Mutating a minibinder against a Hyphomicrobiales response regulator

Target, the response regulator: MPDPTPPHRPAILIVEDEPLLLMDAVDIVLDAGFKAYEATSAAQAIAILERADDIVLVFTDVQLAGGVDGLKLARMVRDRWPPIKLLVSSGRAVVREEDLPPAALFLPKPYRAGDVHRLLDRLLEIAR

Starting binder, 63 residues: MEKFSEEDLDLFRIMEILIEAKLAGETASPEFEEMYAVYERNRPRVLALYRAYREERRRARRR

Structure prediction before any mutation:
Amino acid sequence: MPDPTPPHRPAILIVEDEPLLLMDAVDIVLDAGFKAYEATSAAQAIAILERADDIVLVFTDVQLAGGVDGLKLARMVRDRWPPIKLLVSSGRAVVREEDLPPAALFLPKPYRAGDVHRLLDRLLEIAR
Amino acid sequence: MEKFSEEDLDLFRIMEILIEAKLAGETASPEFEEMYAVYERNRPRVLALYRAYREERRRARRR
Repeated sequence: MPDPTPPHRPAILIVEDEPLLLMDAVDIVLDAGFKAYEATSAAQAIAILERADDIVLVFTDVQLAGGVDGLKLARMVRDRWPPIKLLVSSGRAVVREEDLPPAALFLPKPYRAGDVHRLLDRLLEIAR
Repeated sequence: MEKFSEEDLDLFRIMEILIEAKLAGETASPEFEEMYAVYERNRPRVLALYRAYREERRRARRR
């Protein structure tokens, strides 16, 4: 049964400065069958992106550390790692679609696990 | 085998309520503040316990 090459599970990088919400999002991502990387800041996220080669999607909150660093992170990911997909979440700030990188999807709070799973399927083109 | 005490299960219930409230932006009530204080008092331990609980539930669904 074991494959002679090591299995390569795609990973999602979750960026959220609230530890409760970070843990919740990690659980949702793991339940969907992905590996999860965790970051509490845009800087930590970039450090992970520079080291890891298995990240297929960044799931970030718009508001990081009281600012809108999540949108800036999403633009940087688009510029430096274009194959990586983007899921952007916000509960308080009005996020205009023109502020998102092209092909990024927006996930408003409150969200449920099913909402996340559906958008992951869309972004990663998983057959239903 | 049971890995979690009744006190742990009570904390997990609080954690789930806190997460729902945070996602909904409903954090201004005295009830939220009281529950958040329980979590904050011992945050690293509570987070580690809840992670273990969620991981166990995920594994149970796979079996």

All structures and binding outcomes here are computed predictions, not measurements.

1. How does M15K+R43Q alter the interaction? In the binder's first helix, M15 rests against target L20; in its third, R43 grazes target P19. Result: The predicted interaction is greatly diminished. K15 lies against target L20 and M23, Q43 still grazes P19, and the binder shifts, losing its R51 and R58 salt bridges to target E38 and D27. A charge beside hydrophobic residues may be costly, though Q43 could contribute.

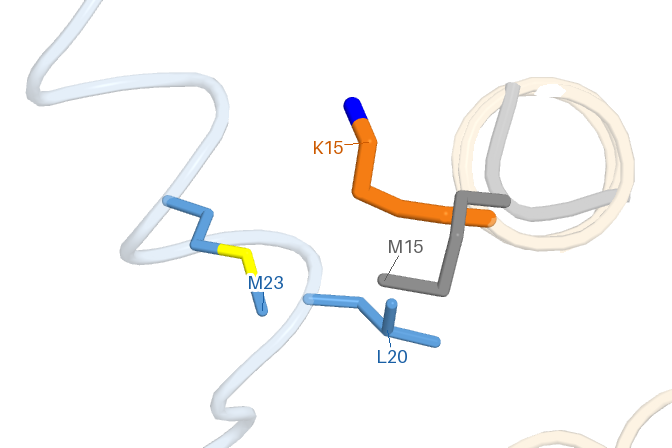
M15K beside target L20 and M23, with the old side chain gray, the new one orange and target residues blue. Throughout, dashed lines are the polar contacts of just the one model drawn; the text goes by what most predictions agree on, which may be fewer bonds.

2. What happens to binding with M15V+R62H? Binder M15 contacts target L20, while R62, near the C-terminus, skims target L30 and G33. Result: Predicted binding increases, making this the best design so far and the base for further mutations. V15 only brushes target L20 and M23, while H62 hydrogen-bonds to target D31. That bond may explain the gain, but neither mutation is tested alone.

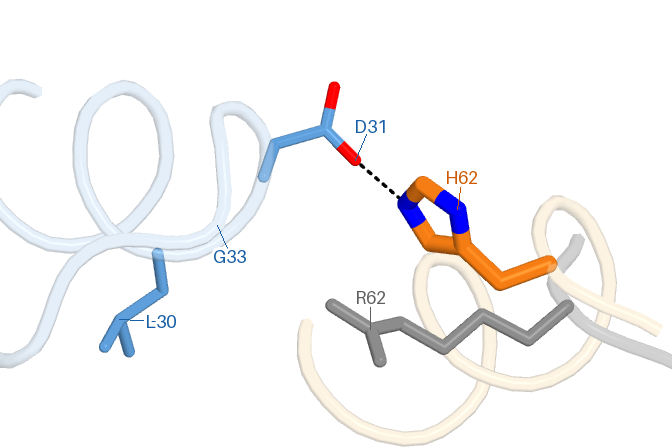
R62H with target L30, D31 and G33.

3. Does R58Y+R61Q improve complementarity? On binder helix 3, R58 forms a salt bridge with target D27 and lies against L30 and D31; R61 pairs with D31. Result: No, predicted binding worsens sharply. Y58 merely grazes target R9, and Q61 grazes D31. Neutral side chains cannot form salt bridges, so this acidic patch probably favors positive charge.

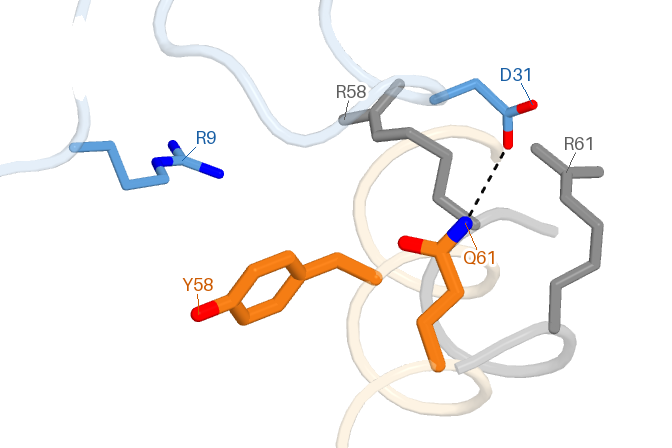
R58Y+R61Q with target R9 and D31, the old binder overlaid on the new pose.

4. How does V15S+L18P change the interaction? In binder helix 1, V15 brushes target L20 and M23, and L18 sits against L20. Result: The modelled interaction is much weaker, with no reliable bound arrangement. Serine offers little hydrophobic surface and proline disrupts helices, so either could undermine the pocket around target L20.

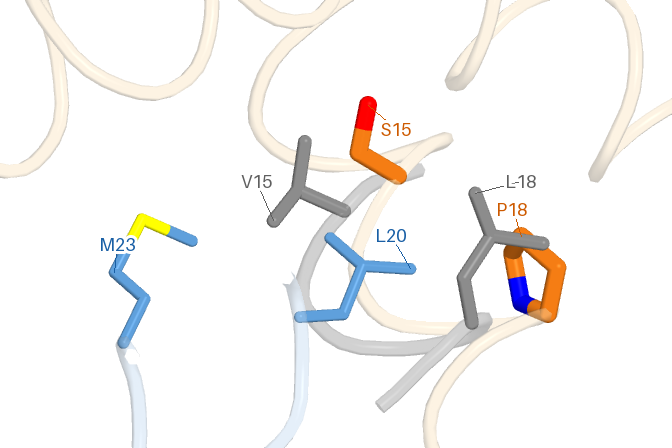
V15S+L18P overlaid on the earlier design's pose, with target L20 and M23.

5. What happens to binding with L47W+R61A? On binder helix 3, L47 meets target M23 and R61 pairs with target D31. Result: Predicted binding decreases. W47 lies against target P19 instead, A61 has no lasting contact, and binder H62 loses its hydrogen bond to D31. Tryptophan may fit poorly beside M23, and alanine removes a favorable charge.

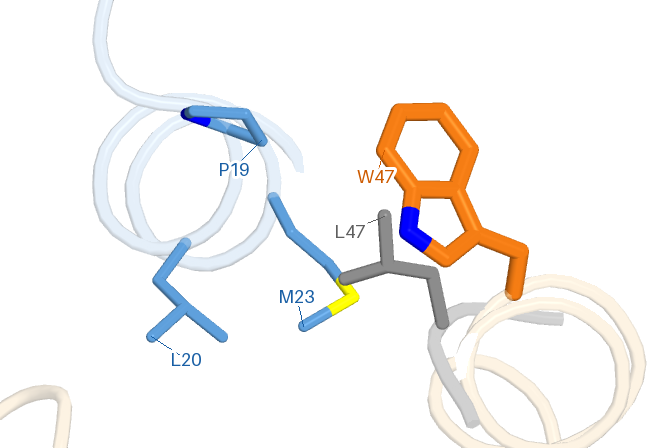
L47W with target P19, L20 and M23.

6. Does R58F+R61K give a better fit? These binder arginines form salt bridges with target D27 and D31, respectively. Result: No, computed binding is far worse. Neither F58 nor K61 holds a steady contact. Phenylalanine cannot pair with an aspartate, and lysine, though positive, does not preserve the D31 bridge in this combination.

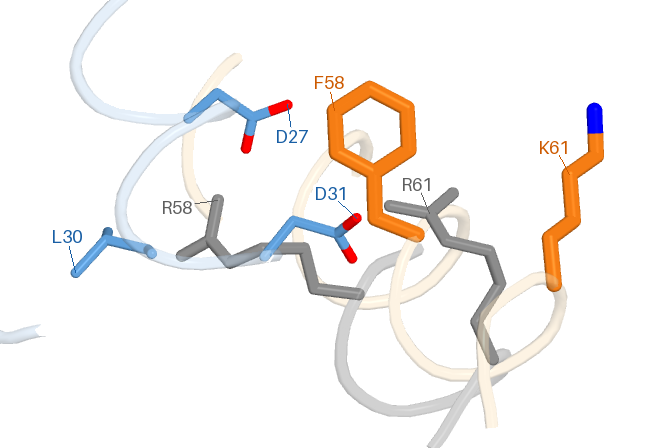
R58F+R61K with target D27, L30 and D31.

7. How does I19S+Y39S affect the interaction? Binder I19, in helix 1, touches target L20 and D24, while Y39 meets L20 from helix 2. Result: The predicted interaction is severely diminished, and the binder finds no convincing placement. Two small polar side chains probably leave target L20 poorly covered.

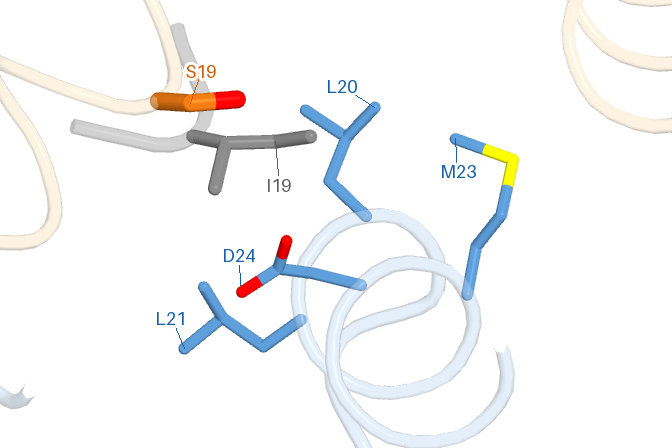
I19S overlaid on the earlier design's pose, with target L20, L21, M23 and D24.

8. What does K22R+L47F do to binding? Binder K22, in helix 1, pairs with target E18 and leans on L21; binder L47 contacts target M23. Result: Predicted binding falls steeply. R22 keeps the lysine's contacts and F47 touches target P19 and M23, but binder R51 loses both M23 and its salt bridge to target E38. The bulkier ring is the likelier cause, although it is not tested alone.

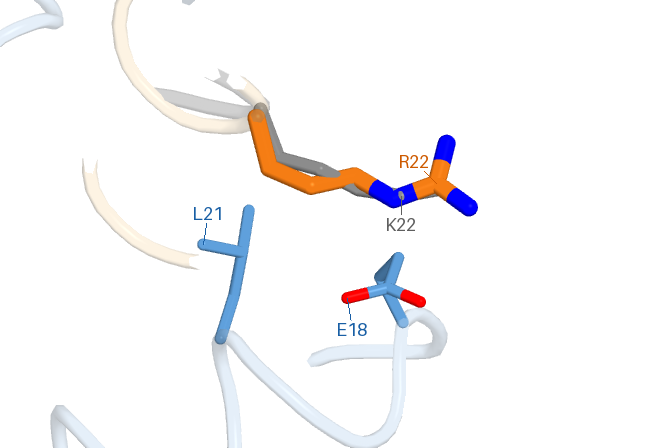
K22R with target E18 and L21.

9. Does V15W+I19Y improve complementarity? Binder V15 lightly touches target L20 and M23, and I19 sits against target L20 and D24 a helical turn away. Result: No, predicted binding worsens greatly, and no dependable pose emerges. Two large aromatic side chains probably overcrowd the space around target L20.

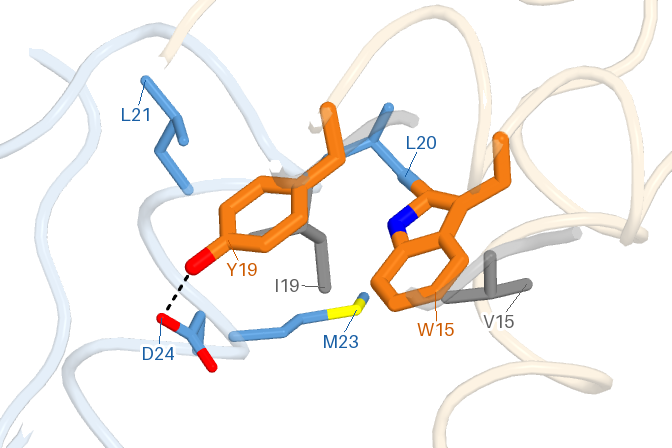
V15W+I19Y with target L20, L21, M23 and D24.

10. How does L23A+R54I alter the interaction? Binder L23, in helix 1, nestles against target L21 and loop residues K109, P110 and Y111. Binder R54, in helix 3, forms a salt bridge with target D27. Result: The computed interaction is greatly diminished, with no trustworthy placement. Alanine likely leaves a hydrophobic gap, while isoleucine puts a nonpolar group opposite an acid.

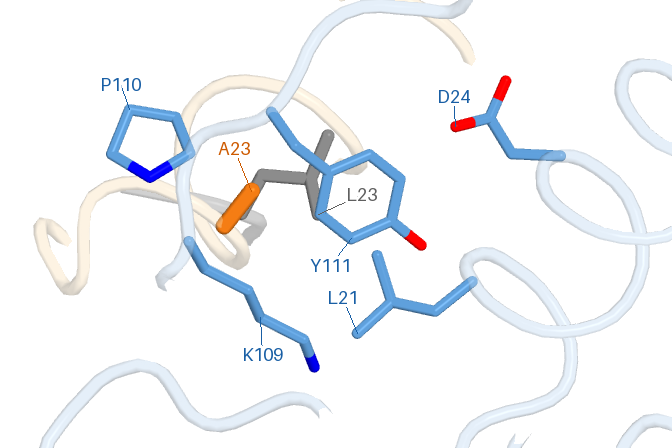
L23A with target L21, D24, K109, P110 and Y111.

11. What happens to binding with I19V+R54P? Binder I19 contacts target L20 and D24, and binder R54 pairs with target D27. Result: Predicted binding drops sharply. V19 retains its neighbors, but P54 has no lasting contact and the binder shifts. Binder R57 takes up target D27, while R51 and R58 lose their salt bridges. Proline is the likelier cause, since it removes a charge and can distort helix 3.

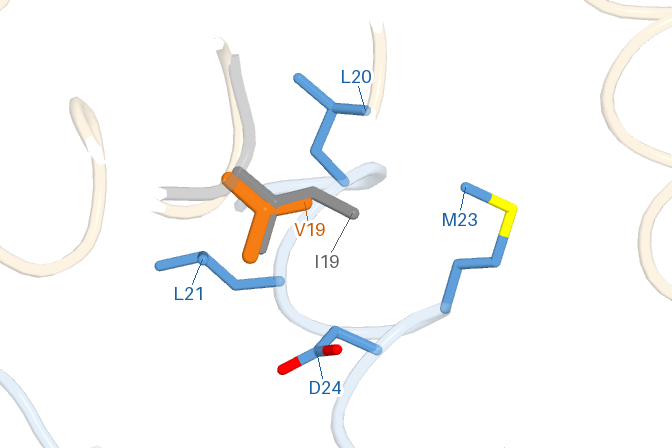
I19V with target L20, L21, M23 and D24.

12. Does K22Q+L23A suit the target better? Binder K22 pairs with target E18, and both K22 and L23 touch target L21; L23 also meets the K109 to Y111 loop. Result: No, modelled binding is far worse, and the pose becomes uncertain. Glutamine gives up the charge and alanine most of the nonpolar surface. Both L23A candidates fare this way, suggesting the leucine matters, though each carries a second mutation.

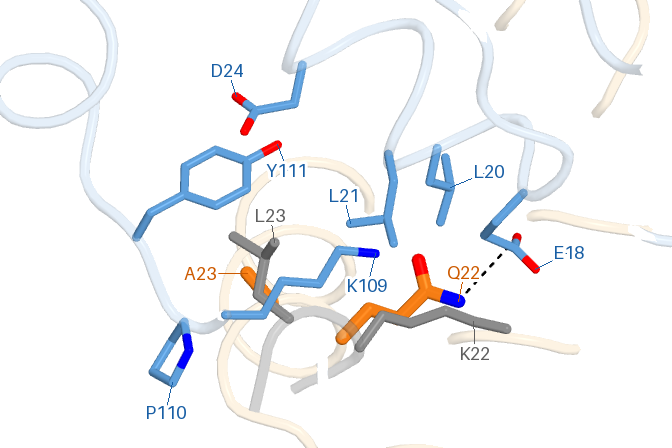
K22Q+L23A with target E18, L20, L21, D24, K109, P110 and Y111.

13. How does L47Y+R51K change the interaction? Binder L47 and R51 both rest against target M23, and R51 also pairs with E38 on a target strand. Result: The predicted interaction is much diminished. Y47 makes no steady contact, and K51 only grazes E38. Tyrosine may fit poorly here, and lysine may lack arginine's reach.

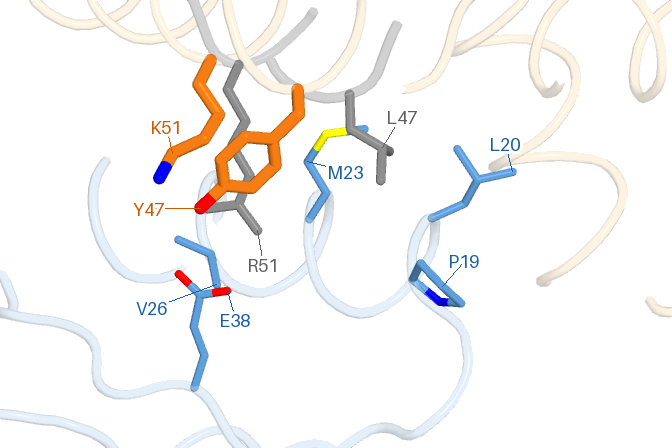
L47Y+R51K with target P19, L20, M23, V26 and E38.

14. What happens to binding with D8E+E55A? Neither binder D8, in helix 1, nor E55, in helix 3, touches the target consistently. Result: Predicted binding increases, and this candidate is carried forward as the best design so far. E8 and A55 also make no steady contact, so contacts do not explain the gain. Both mutations could favor helix formation, and E55A removes a negative charge from the helix facing the target's acids.

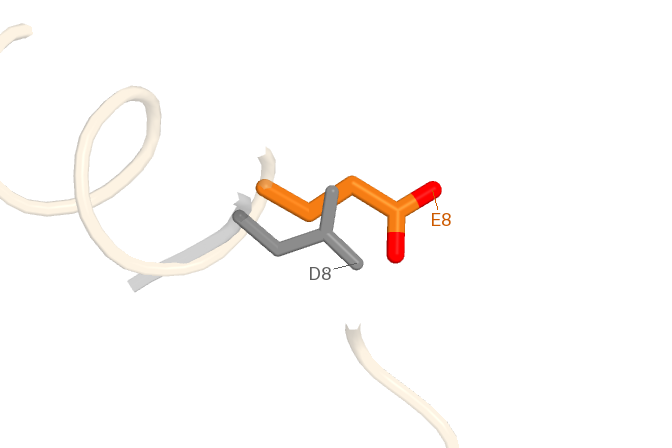
D8E, with no target residue close enough to draw.

15. Does E16D+V46I improve complementarity? Binder E16, in helix 1, and V46, in helix 3, have no lasting target contacts. Result: No, predicted binding worsens. D16 and I46 gain none either, and binder H62 loses its hydrogen bond to target D31. The link is unclear, although aspartate generally suits helices less well than glutamate.

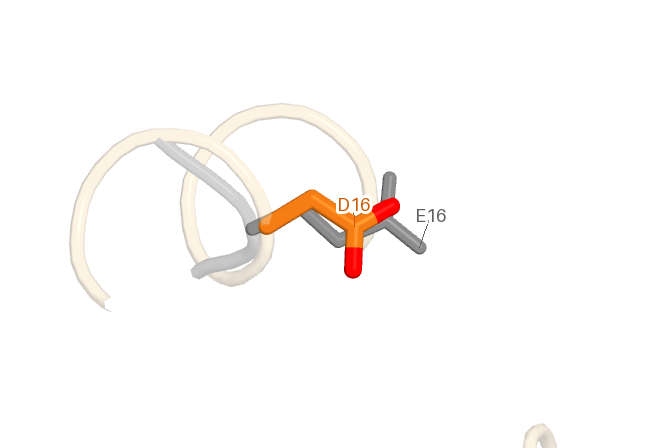
E16D, with no target residue near enough to show.

16. How does A24Y+Y39R affect the interaction? Binder A24, in helix 1, skims target P110, and binder Y39 lies against target L20. Result: The modelled interaction is greatly weakened, leaving no credible bound arrangement. Tyrosine may crowd the target loop, while arginine brings a charge to a hydrophobic contact.

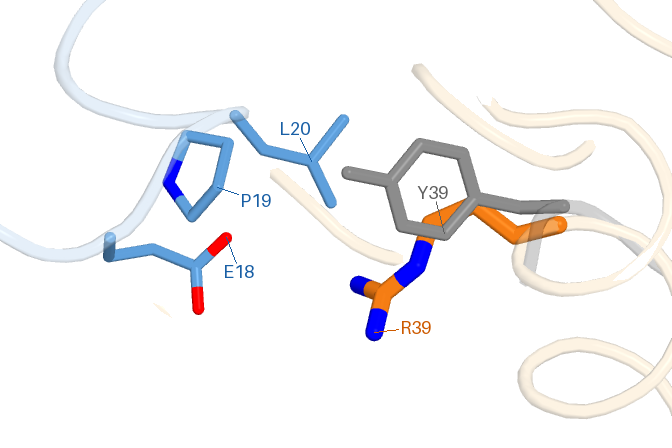
Y39R overlaid on the earlier design's pose, with target E18, P19 and L20.

17. What does L47E+R58N do to binding? Binder L47 contacts target M23; binder R58 pairs with target D27 and lies against L30 and D31. Result: Predicted binding decreases greatly. E47 still touches M23 and N58 hydrogen-bonds to D31, but position 58's salt bridge and binder H62's hydrogen bond are gone. Losing a positive charge and adding a negative one probably suits this acidic surface poorly.

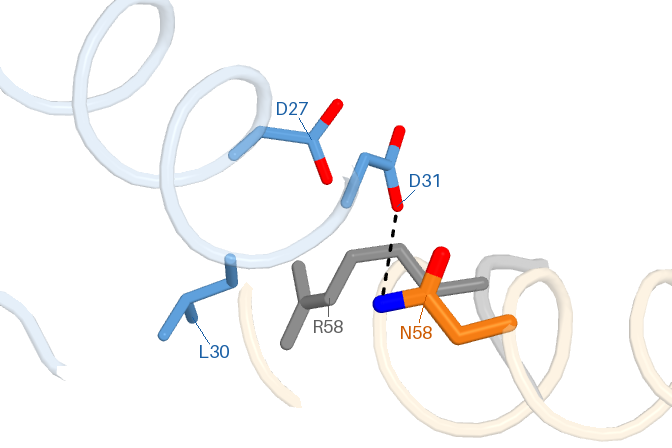
R58N with target D27, L30 and D31.

The best design overall is candidate 14, carrying D8E+M15V+E55A+R62H. It is predicted to bind far better than the starting binder, with a confidently modelled interface.

Final binder: MEKFSEEELDLFRIVEILIEAKLAGETASPEFEEMYAVYERNRPRVLALYRAYRAERRRARHR

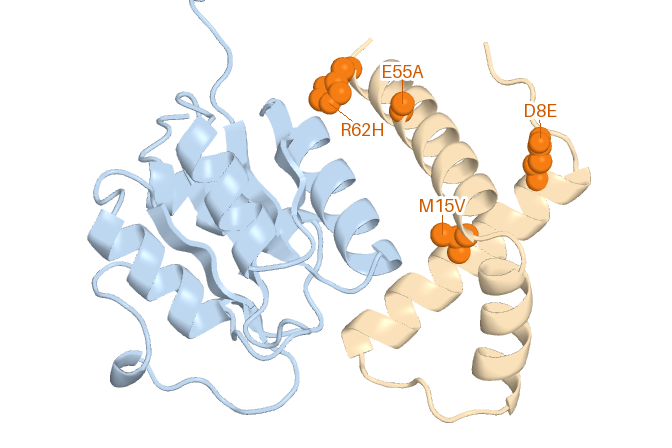
The final complex, with the target pale blue, the binder pale orange and side chains that differ from the start as orange spheres.

Because mutations come in pairs, what this target wants at any single position is an inference. The predictions favor hydrophobic cover for its exposed nonpolar residues: binder L18, I19 and Y39 around target L20, with a compact V15 nearby; binder L23 against target L21 and the K109 to Y111 loop; and binder L47 and Y50 against target M23.

They also favor positive side chains opposite the target's acids: binder K22 for E18, R51 for E38, R54 and R58 for D27, and R61 for D31, where binder H62 adds hydrogen bonding.

The predictions argue against proline in the contacting helices, aromatic or acidic residues at binder position 47, and charged, small polar or oversized replacements around target L20. They also disfavor trimming binder L23 or replacing the helix 3 arginines that form salt bridges, even with lysine in the pairs tried.